Q: The target is phosphomevalonate dehydratase from Ignisphaera: MPSKRTLIAKVKARVVGRSVSGEALVSTVPISFLGDVDKETGVIISPENPLKGVSIANRILVVERTRGSTVGIYVLYALAKRGRAPKAIVASKPDPVVIAGSVLCDVTYVYGVPRNVIEKIRCGDLVDVDAERGEVMFWRVER

The starting nanobody, numbered sequentially, is: DVQLVESGGGLVQPGGSLRLSCAASESIAGILLLAWYRQGPGEQRELVAVITDIGRTWYADSVKGRFTISRDNAKNMVYLLMSNLRPEDTAVYYCNRIPAGPWGQGTQVTVSS

This is the structural model for those sequences.
């Protein structure tokens, strides 16, 4: 049976990189790539993150913000070389470190999504990033 | 520690062009990320353009289509070609790697009629 989609939100946002679509992985706490993510597997290892044990690989990581670390760019780079980087990172606040990391790693980075929209998104929601229009859509998928 | 020295700034009329240069004290061939920043009066330093070791680029929206970043690894140089300059482009321009090393003195660009 075809899946039913319900639109949660469509917002204007700034997009670095390419249009992508994927499944949301939502972190309710800030993520630092340096300390919170295993550089070989993409698995969240932080004991304080409810997603501990879940891989960010090939998902669209949704956070209100990252804990920026310039060393963390190189964790993302190592993951990208192994095919285990996220498809995209979606955030509320811009982070110049993540902009640079996005360009280096060819990982789409979306910022300027309102905090109240991010709060509605759940793991497993579908995210459509339109780089040409500077828009992102979030869909709840039901069976 | 790579030292980076900016030059090529000056006074220019609106619509004019300048090419900024950034000379590195050591080889830049192994540096994955090089960037230009600018800081206007009373403002925070902002990221303007980025270039990777393989030539991927990014530009802030305020300069996209008007500025071009490039690197010449053989000469240890980074460039910012600025065209169609506007008064709001007035700032001190800095180059650096990402993660940032020591900041240079920058080069002043002033766009006024």

A: All structures and binding effects here are computed, not measured.

Q: What does changing the binder's threonine 52 to proline, in CDR2, do?

A: It is predicted to be strongly deleterious. Thr52 rests against the target's helical Val103 and Leu104, but the variant has no reliable binding pose. Proline may distort the backbone here.

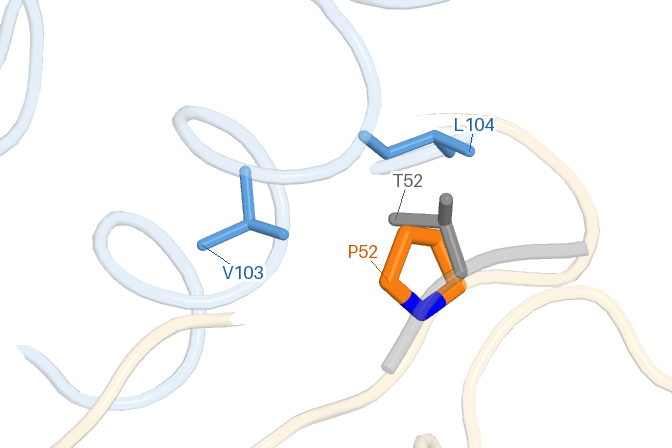
Threonine 52 (gray, old) to proline (orange, new), with target Val103 and Leu104 (blue). These views use one predicted model apiece and draw its polar contacts as dashes; only those that persist from model to model count as bonds in the text.

Q: And tryptophan 58 to proline, also in CDR2?

A: The calculation strongly disfavors it. Trp58 covers the target's Val16, Ile99 and Val103. Proline probably cannot replace that broad hydrophobic surface, and no convincing complex emerges.

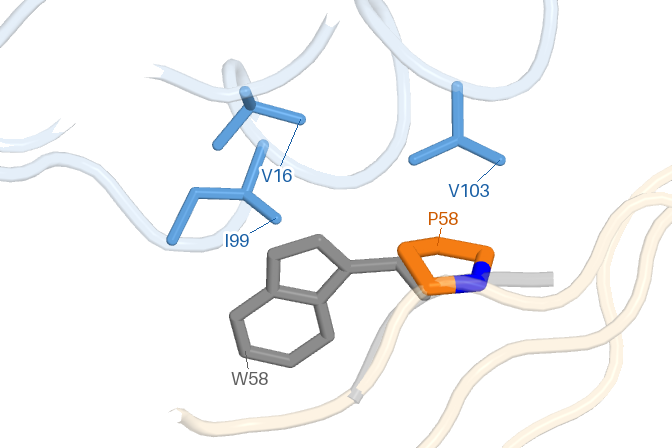
Tryptophan 58 to proline, overlaid on the template's pose, with target Val16, Ile99 and Val103.

Q: What about tryptophan 58 to phenylalanine?

A: This is predicted to impair binding severely. The pose becomes uncertain, so an aromatic ring alone seems insufficient on that patch. Tryptophan's size or its polar NH may matter.

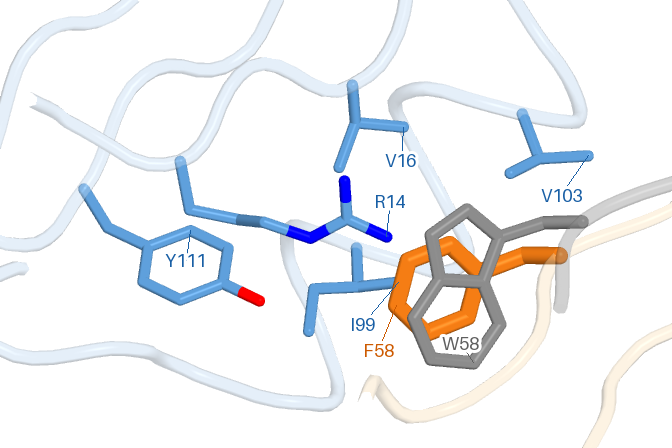
Tryptophan 58 to phenylalanine, with target Arg14, Val16, Ile99, Val103 and Tyr111.

Q: How does leucine 34 to valine fare, in CDR1?

A: It is predicted to be beneficial, and this design becomes the template. Neither residue touches the target consistently, so contacts do not explain the gain.

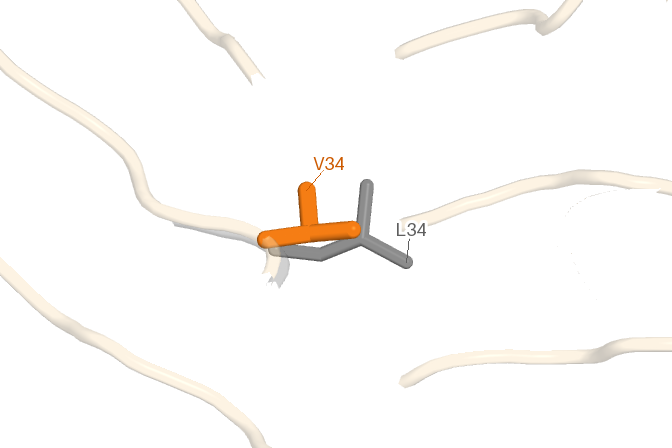
Leucine 34 to valine, with no target residue close enough to draw.

Q: What happens with threonine 52 to serine?

A: The predicted effect is neutral, so the template stands. Serine only grazes the target's Val103 and leaves Leu104. The binder's Leu33 and Arg56 pick up Val103 as Trp58 loses it, perhaps compensating for the missing methyl group.

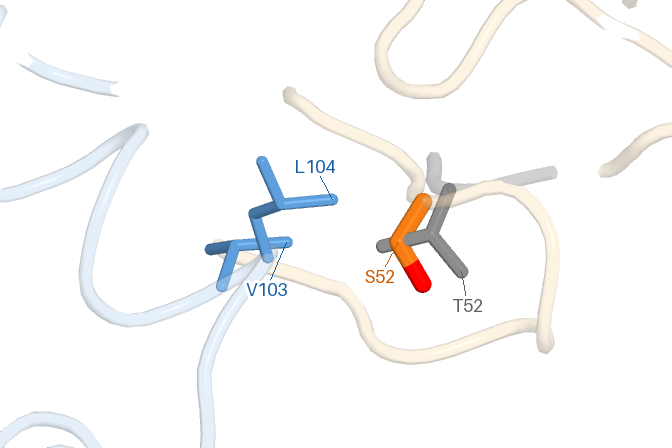
Threonine 52 to serine, with target Val103 and Leu104.

Q: Take arginine 56 to asparagine, in CDR2, with isoleucine 98 to tyrosine, in CDR3.

A: The pair is strongly disfavored by the calculation. In the template, Arg56 brushes the target's Val103, Leu104 and Asp106, while Ile98 sits against its Ala100. The variant cannot be placed confidently, and neither change can be singled out.

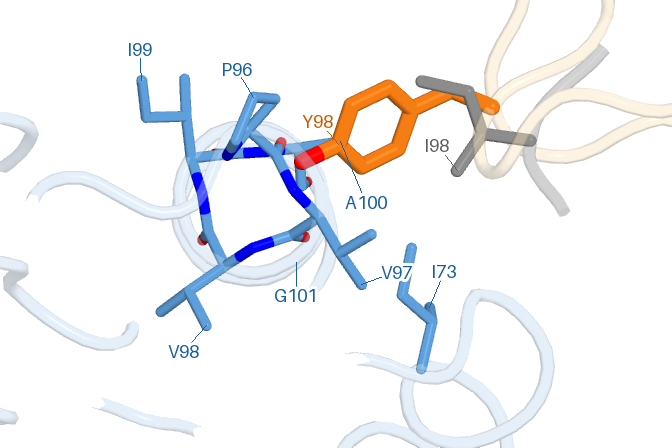
Isoleucine 98 to tyrosine, overlaid on the template's pose, with target Ile73 and Pro96 through Gly101.

Q: And the binder's alanine 100 to proline, in CDR3?

A: It is predicted to be neutral and is not kept. Proline makes fuller contact with the target's Thr70, but the binder's Ile98 leaves the target's Ala100, possibly an even trade.

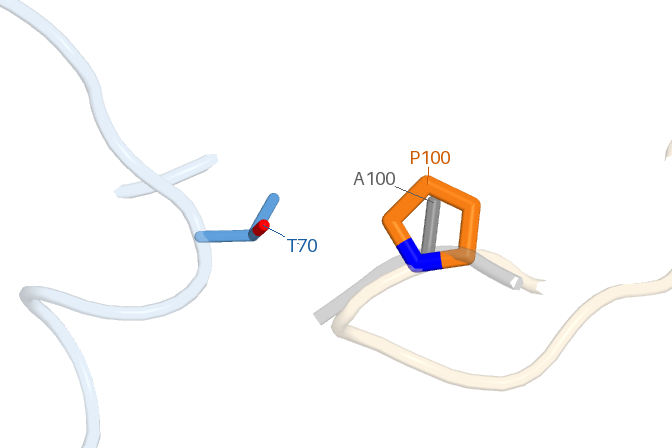
Binder alanine 100 to proline, with target Thr70.

Q: What of arginine 97 to tyrosine, in the same loop?

A: The calculation shows no real preference, so arginine stays. It only skims the target's Tyr74, and tyrosine finds no lasting contact, suggesting this side chain contributes little.

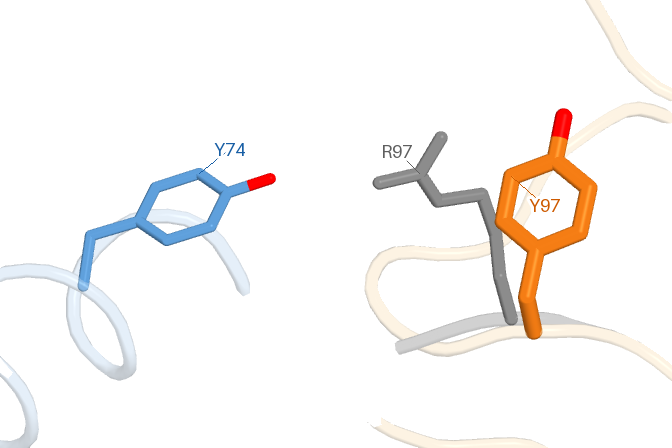
Arginine 97 to tyrosine, with target Tyr74.

Q: How about arginine 56 to tyrosine?

A: Binding is predicted to be greatly impaired. Arginine's light contacts give way to an unreliable pose. Its flexibility, or its positive charge near the target's Asp106, may matter more than those contacts suggest.

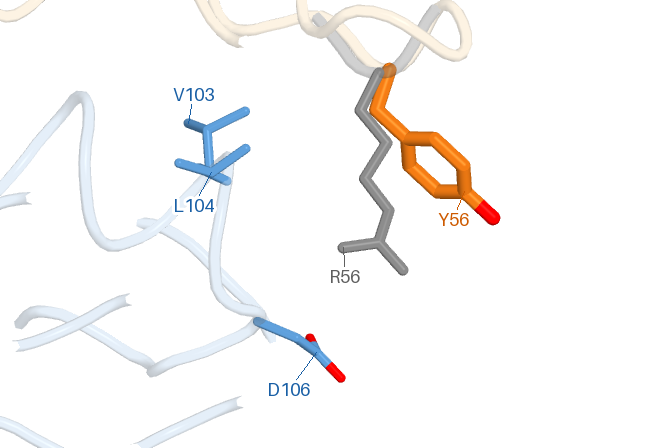
Arginine 56 to tyrosine, overlaid on the template's pose, with target Val103, Leu104 and Asp106.

Q: And threonine 52 to methionine together with arginine 56 to tyrosine?

A: This is predicted to be highly deleterious. Both positions normally face the target's Val103 and Leu104, but no dependable pose remains. Tyr56 alone does likewise, so methionine's effect is unknown.

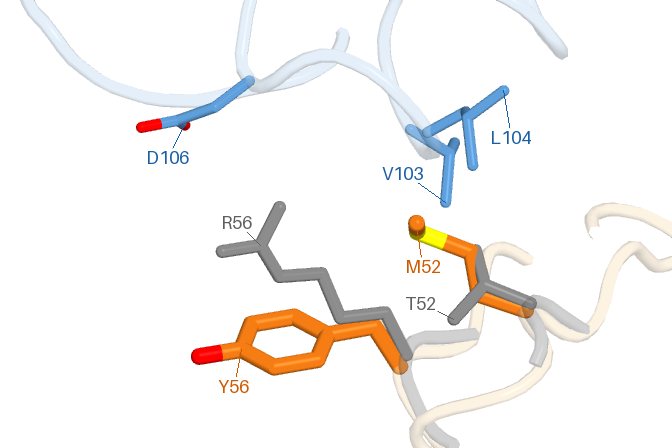
Threonine 52 to methionine and arginine 56 to tyrosine, overlaid on the template's pose, with target Val103, Leu104 and Asp106.

Q: What about threonine 52 to serine with isoleucine 54 to arginine, both in CDR2?

A: Together they are predicted to improve binding, and both enter the template. Ser52 meets the target's Val103 but not Leu104, and the binder's Val50 replaces Trp58 against Val103. The backbone of binder Tyr59 gains a hydrogen bond to the target's Arg14, although binder Lys64 brings a like charge nearby.

Serine alone is neutral, which points to Arg54 or the combination. Position 54 has no stable target contact before or after, so its influence is presumably indirect.

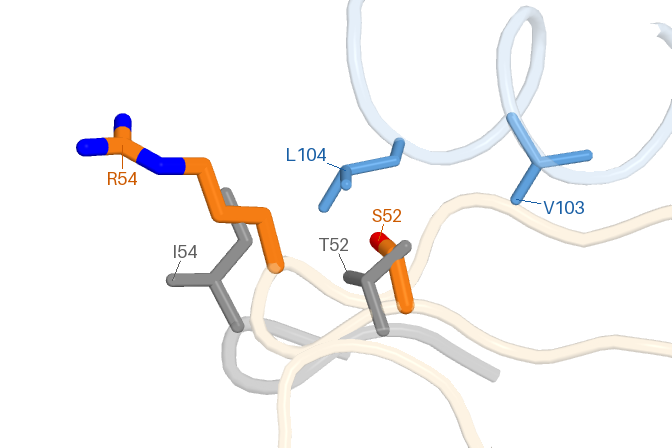
Threonine 52 to serine and isoleucine 54 to arginine, with target Val103 and Leu104.

Q: What does tryptophan 58 to tyrosine do?

A: It is predicted to be neutral, and tryptophan is retained. Tyrosine keeps the target's Val16 and Ile99 covered and hydrogen bonds to its Tyr111. Given phenylalanine's result on an earlier template, the site seems to prefer an aromatic ring with a hydrogen bond donor.

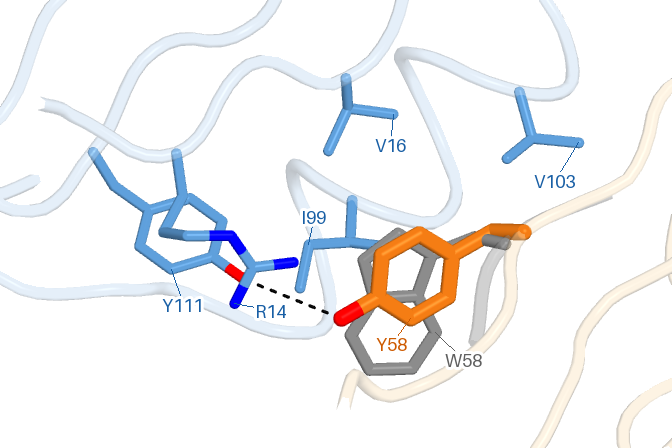
Tryptophan 58 to tyrosine, with target Arg14, Val16, Ile99, Val103 and Tyr111.

Q: And leucine 33 to phenylalanine, in CDR1?

A: The calculation heavily disfavors it. Leu33 nestles among the target's Ile73, Ala100, Val103 and Leu104. A rigid ring is probably too bulky for this hydrophobic hollow, and the pose becomes doubtful.

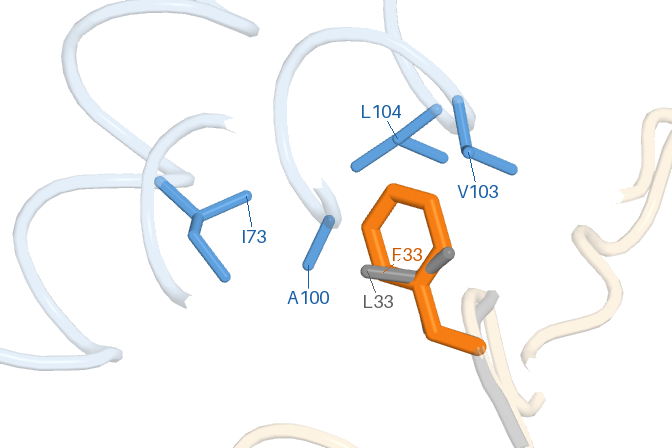
Leucine 33 to phenylalanine, overlaid on the template's pose, with target Ile73, Ala100, Val103 and Leu104.

Q: Suppose tryptophan 58 to tyrosine accompanies alanine 100 to proline.

A: The combination is predicted to be neutral and is not adopted. Tyr58 again bonds to the target's Tyr111 and Pro100 grazes its Thr70, but binder Ile98 loses a backbone hydrogen bond to the target's Tyr74. These shifts may cancel.

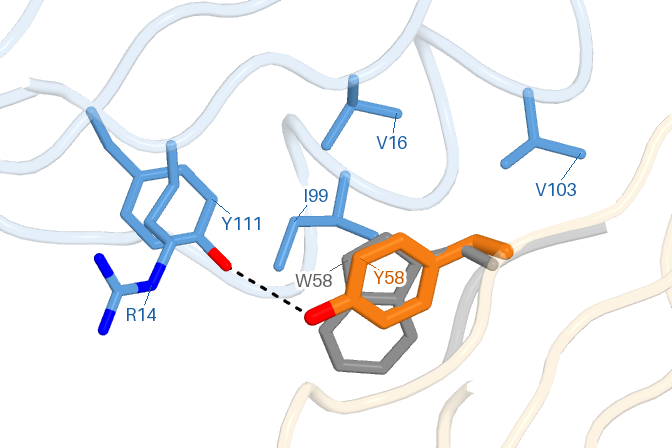
Tryptophan 58 to tyrosine, with target Arg14, Val16, Ile99, Val103 and Tyr111.

Q: How does isoleucine 98 to lysine fare?

A: Predicted binding is about unchanged, so the template holds. Lysine gives up isoleucine's contacts with the target's Thr70, Tyr74 and Ala100, and binder Pro99 also leaves Tyr74. New packing of the binder's Leu47 against the target's Pro96 and Ile99 may offset this.

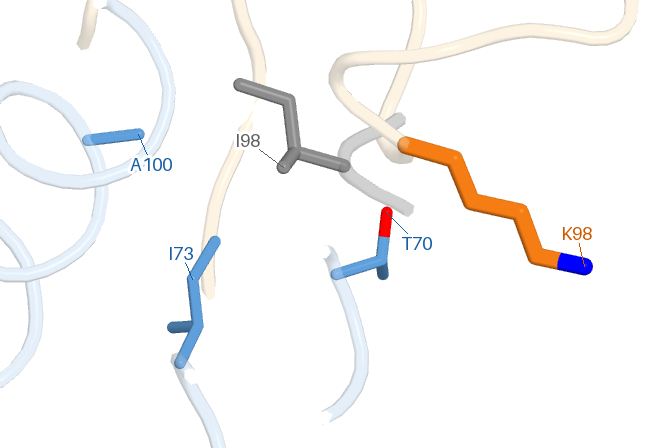
Isoleucine 98 to lysine, with target Thr70, Ile73 and Ala100.

Q: What about leucine 32 to isoleucine, in CDR1?

A: It is predicted to impair binding sharply. Leucine spans the target's Tyr77 and Leu104, whereas isoleucine reaches only Leu104. The binder's Leu33 and Ser52 also lose the target's Ile73 and Val103, respectively. Branching nearer the backbone seems to spoil the fit.

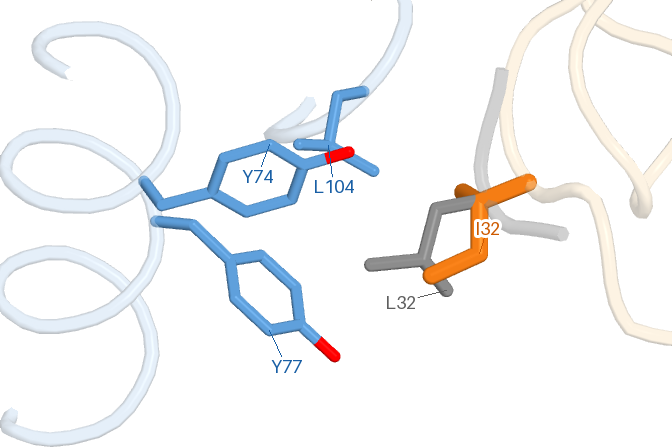
Leucine 32 to isoleucine, with target Tyr74, Tyr77 and Leu104.

Q: And leucine 32 to isoleucine with proline 99 to leucine, in CDR3?

A: This design is disfavored by the calculation, though less than Ile32 alone. Ile32 again misses the target's Tyr77. Proline lies against the target's Thr70 and Tyr74, while leucine merely brushes Thr70, and binder Ile98 loses its hydrogen bond. The contacts do not explain the smaller penalty.

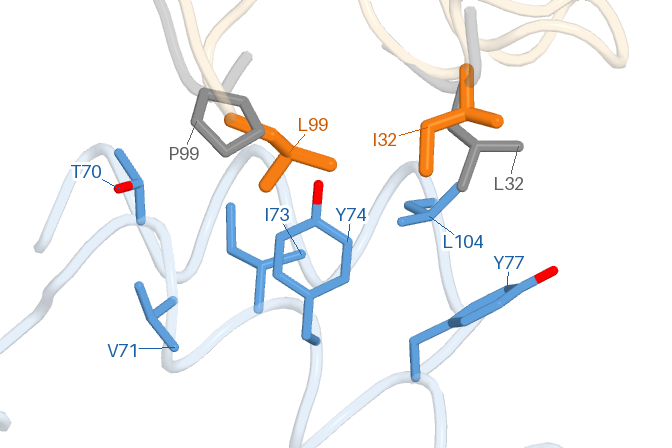
Proline 99 to leucine and leucine 32 to isoleucine, with target Thr70, Val71, Ile73, Tyr74, Tyr77 and Leu104.

Q: What happens with isoleucine 98 to methionine?

A: It is predicted to be beneficial and joins the template. Methionine keeps the target's Ala100 but loses Thr70 and the backbone bond to Tyr74, and binder Arg56 leaves the target's Asp106. The binder's Pro99 gains the target's Ile73, so a flexible, unbranched neighbor may help it settle, though contacts explain the gain only partly.

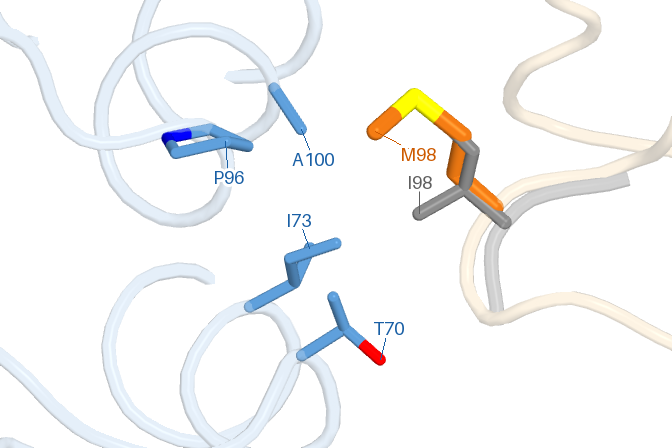
Isoleucine 98 to methionine, with target Thr70, Ile73, Pro96 and Ala100.

Q: Which design is best overall?

A: The one combining leucine 34 to valine, threonine 52 to serine, isoleucine 54 to arginine and isoleucine 98 to methionine. It is strongly favored over the start, with moderate confidence in its predicted interface.

Its sequence is: DVQLVESGGGLVQPGGSLRLSCAASESIAGILLVAWYRQGPGEQRELVAVISDRGRTWYADSVKGRFTISRDNAKNMVYLLMSNLRPEDTAVYYCNRMPAGPWGQGTQVTVSS

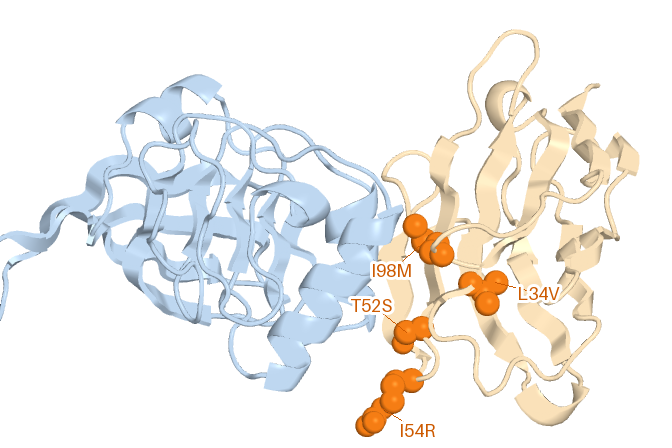
The final complex, with the target pale blue, the binder pale orange and changed side chains as orange spheres.

Q: What does this target want from a binder?

A: The predictions favor close hydrophobic packing on its helices. Binder Leu32 and Leu33 cover the target's Tyr77, Ala100, Val103 and Leu104. Met98 meets the target's Ala100, and Pro99 its Thr70, Ile73 and Tyr74.

In CDR2, they favor a small residue at 52 beside the target's Val103, and arginine at 56, which in the best design hydrogen bonds to the backbone of Val103 and Leu104. Position 58 suits tryptophan or tyrosine, covering the target's Val16 and Ile99 and bonding to Tyr111. The target's Arg14 is held by the backbone of binder Tyr59 and a salt bridge from framework Asp61. Val34 and Arg54, the latter alongside Ser52, appear to help indirectly.

The calculations advise against isoleucine at 32, phenylalanine at 33 or 58, proline at 52 or 58, and tyrosine at 56.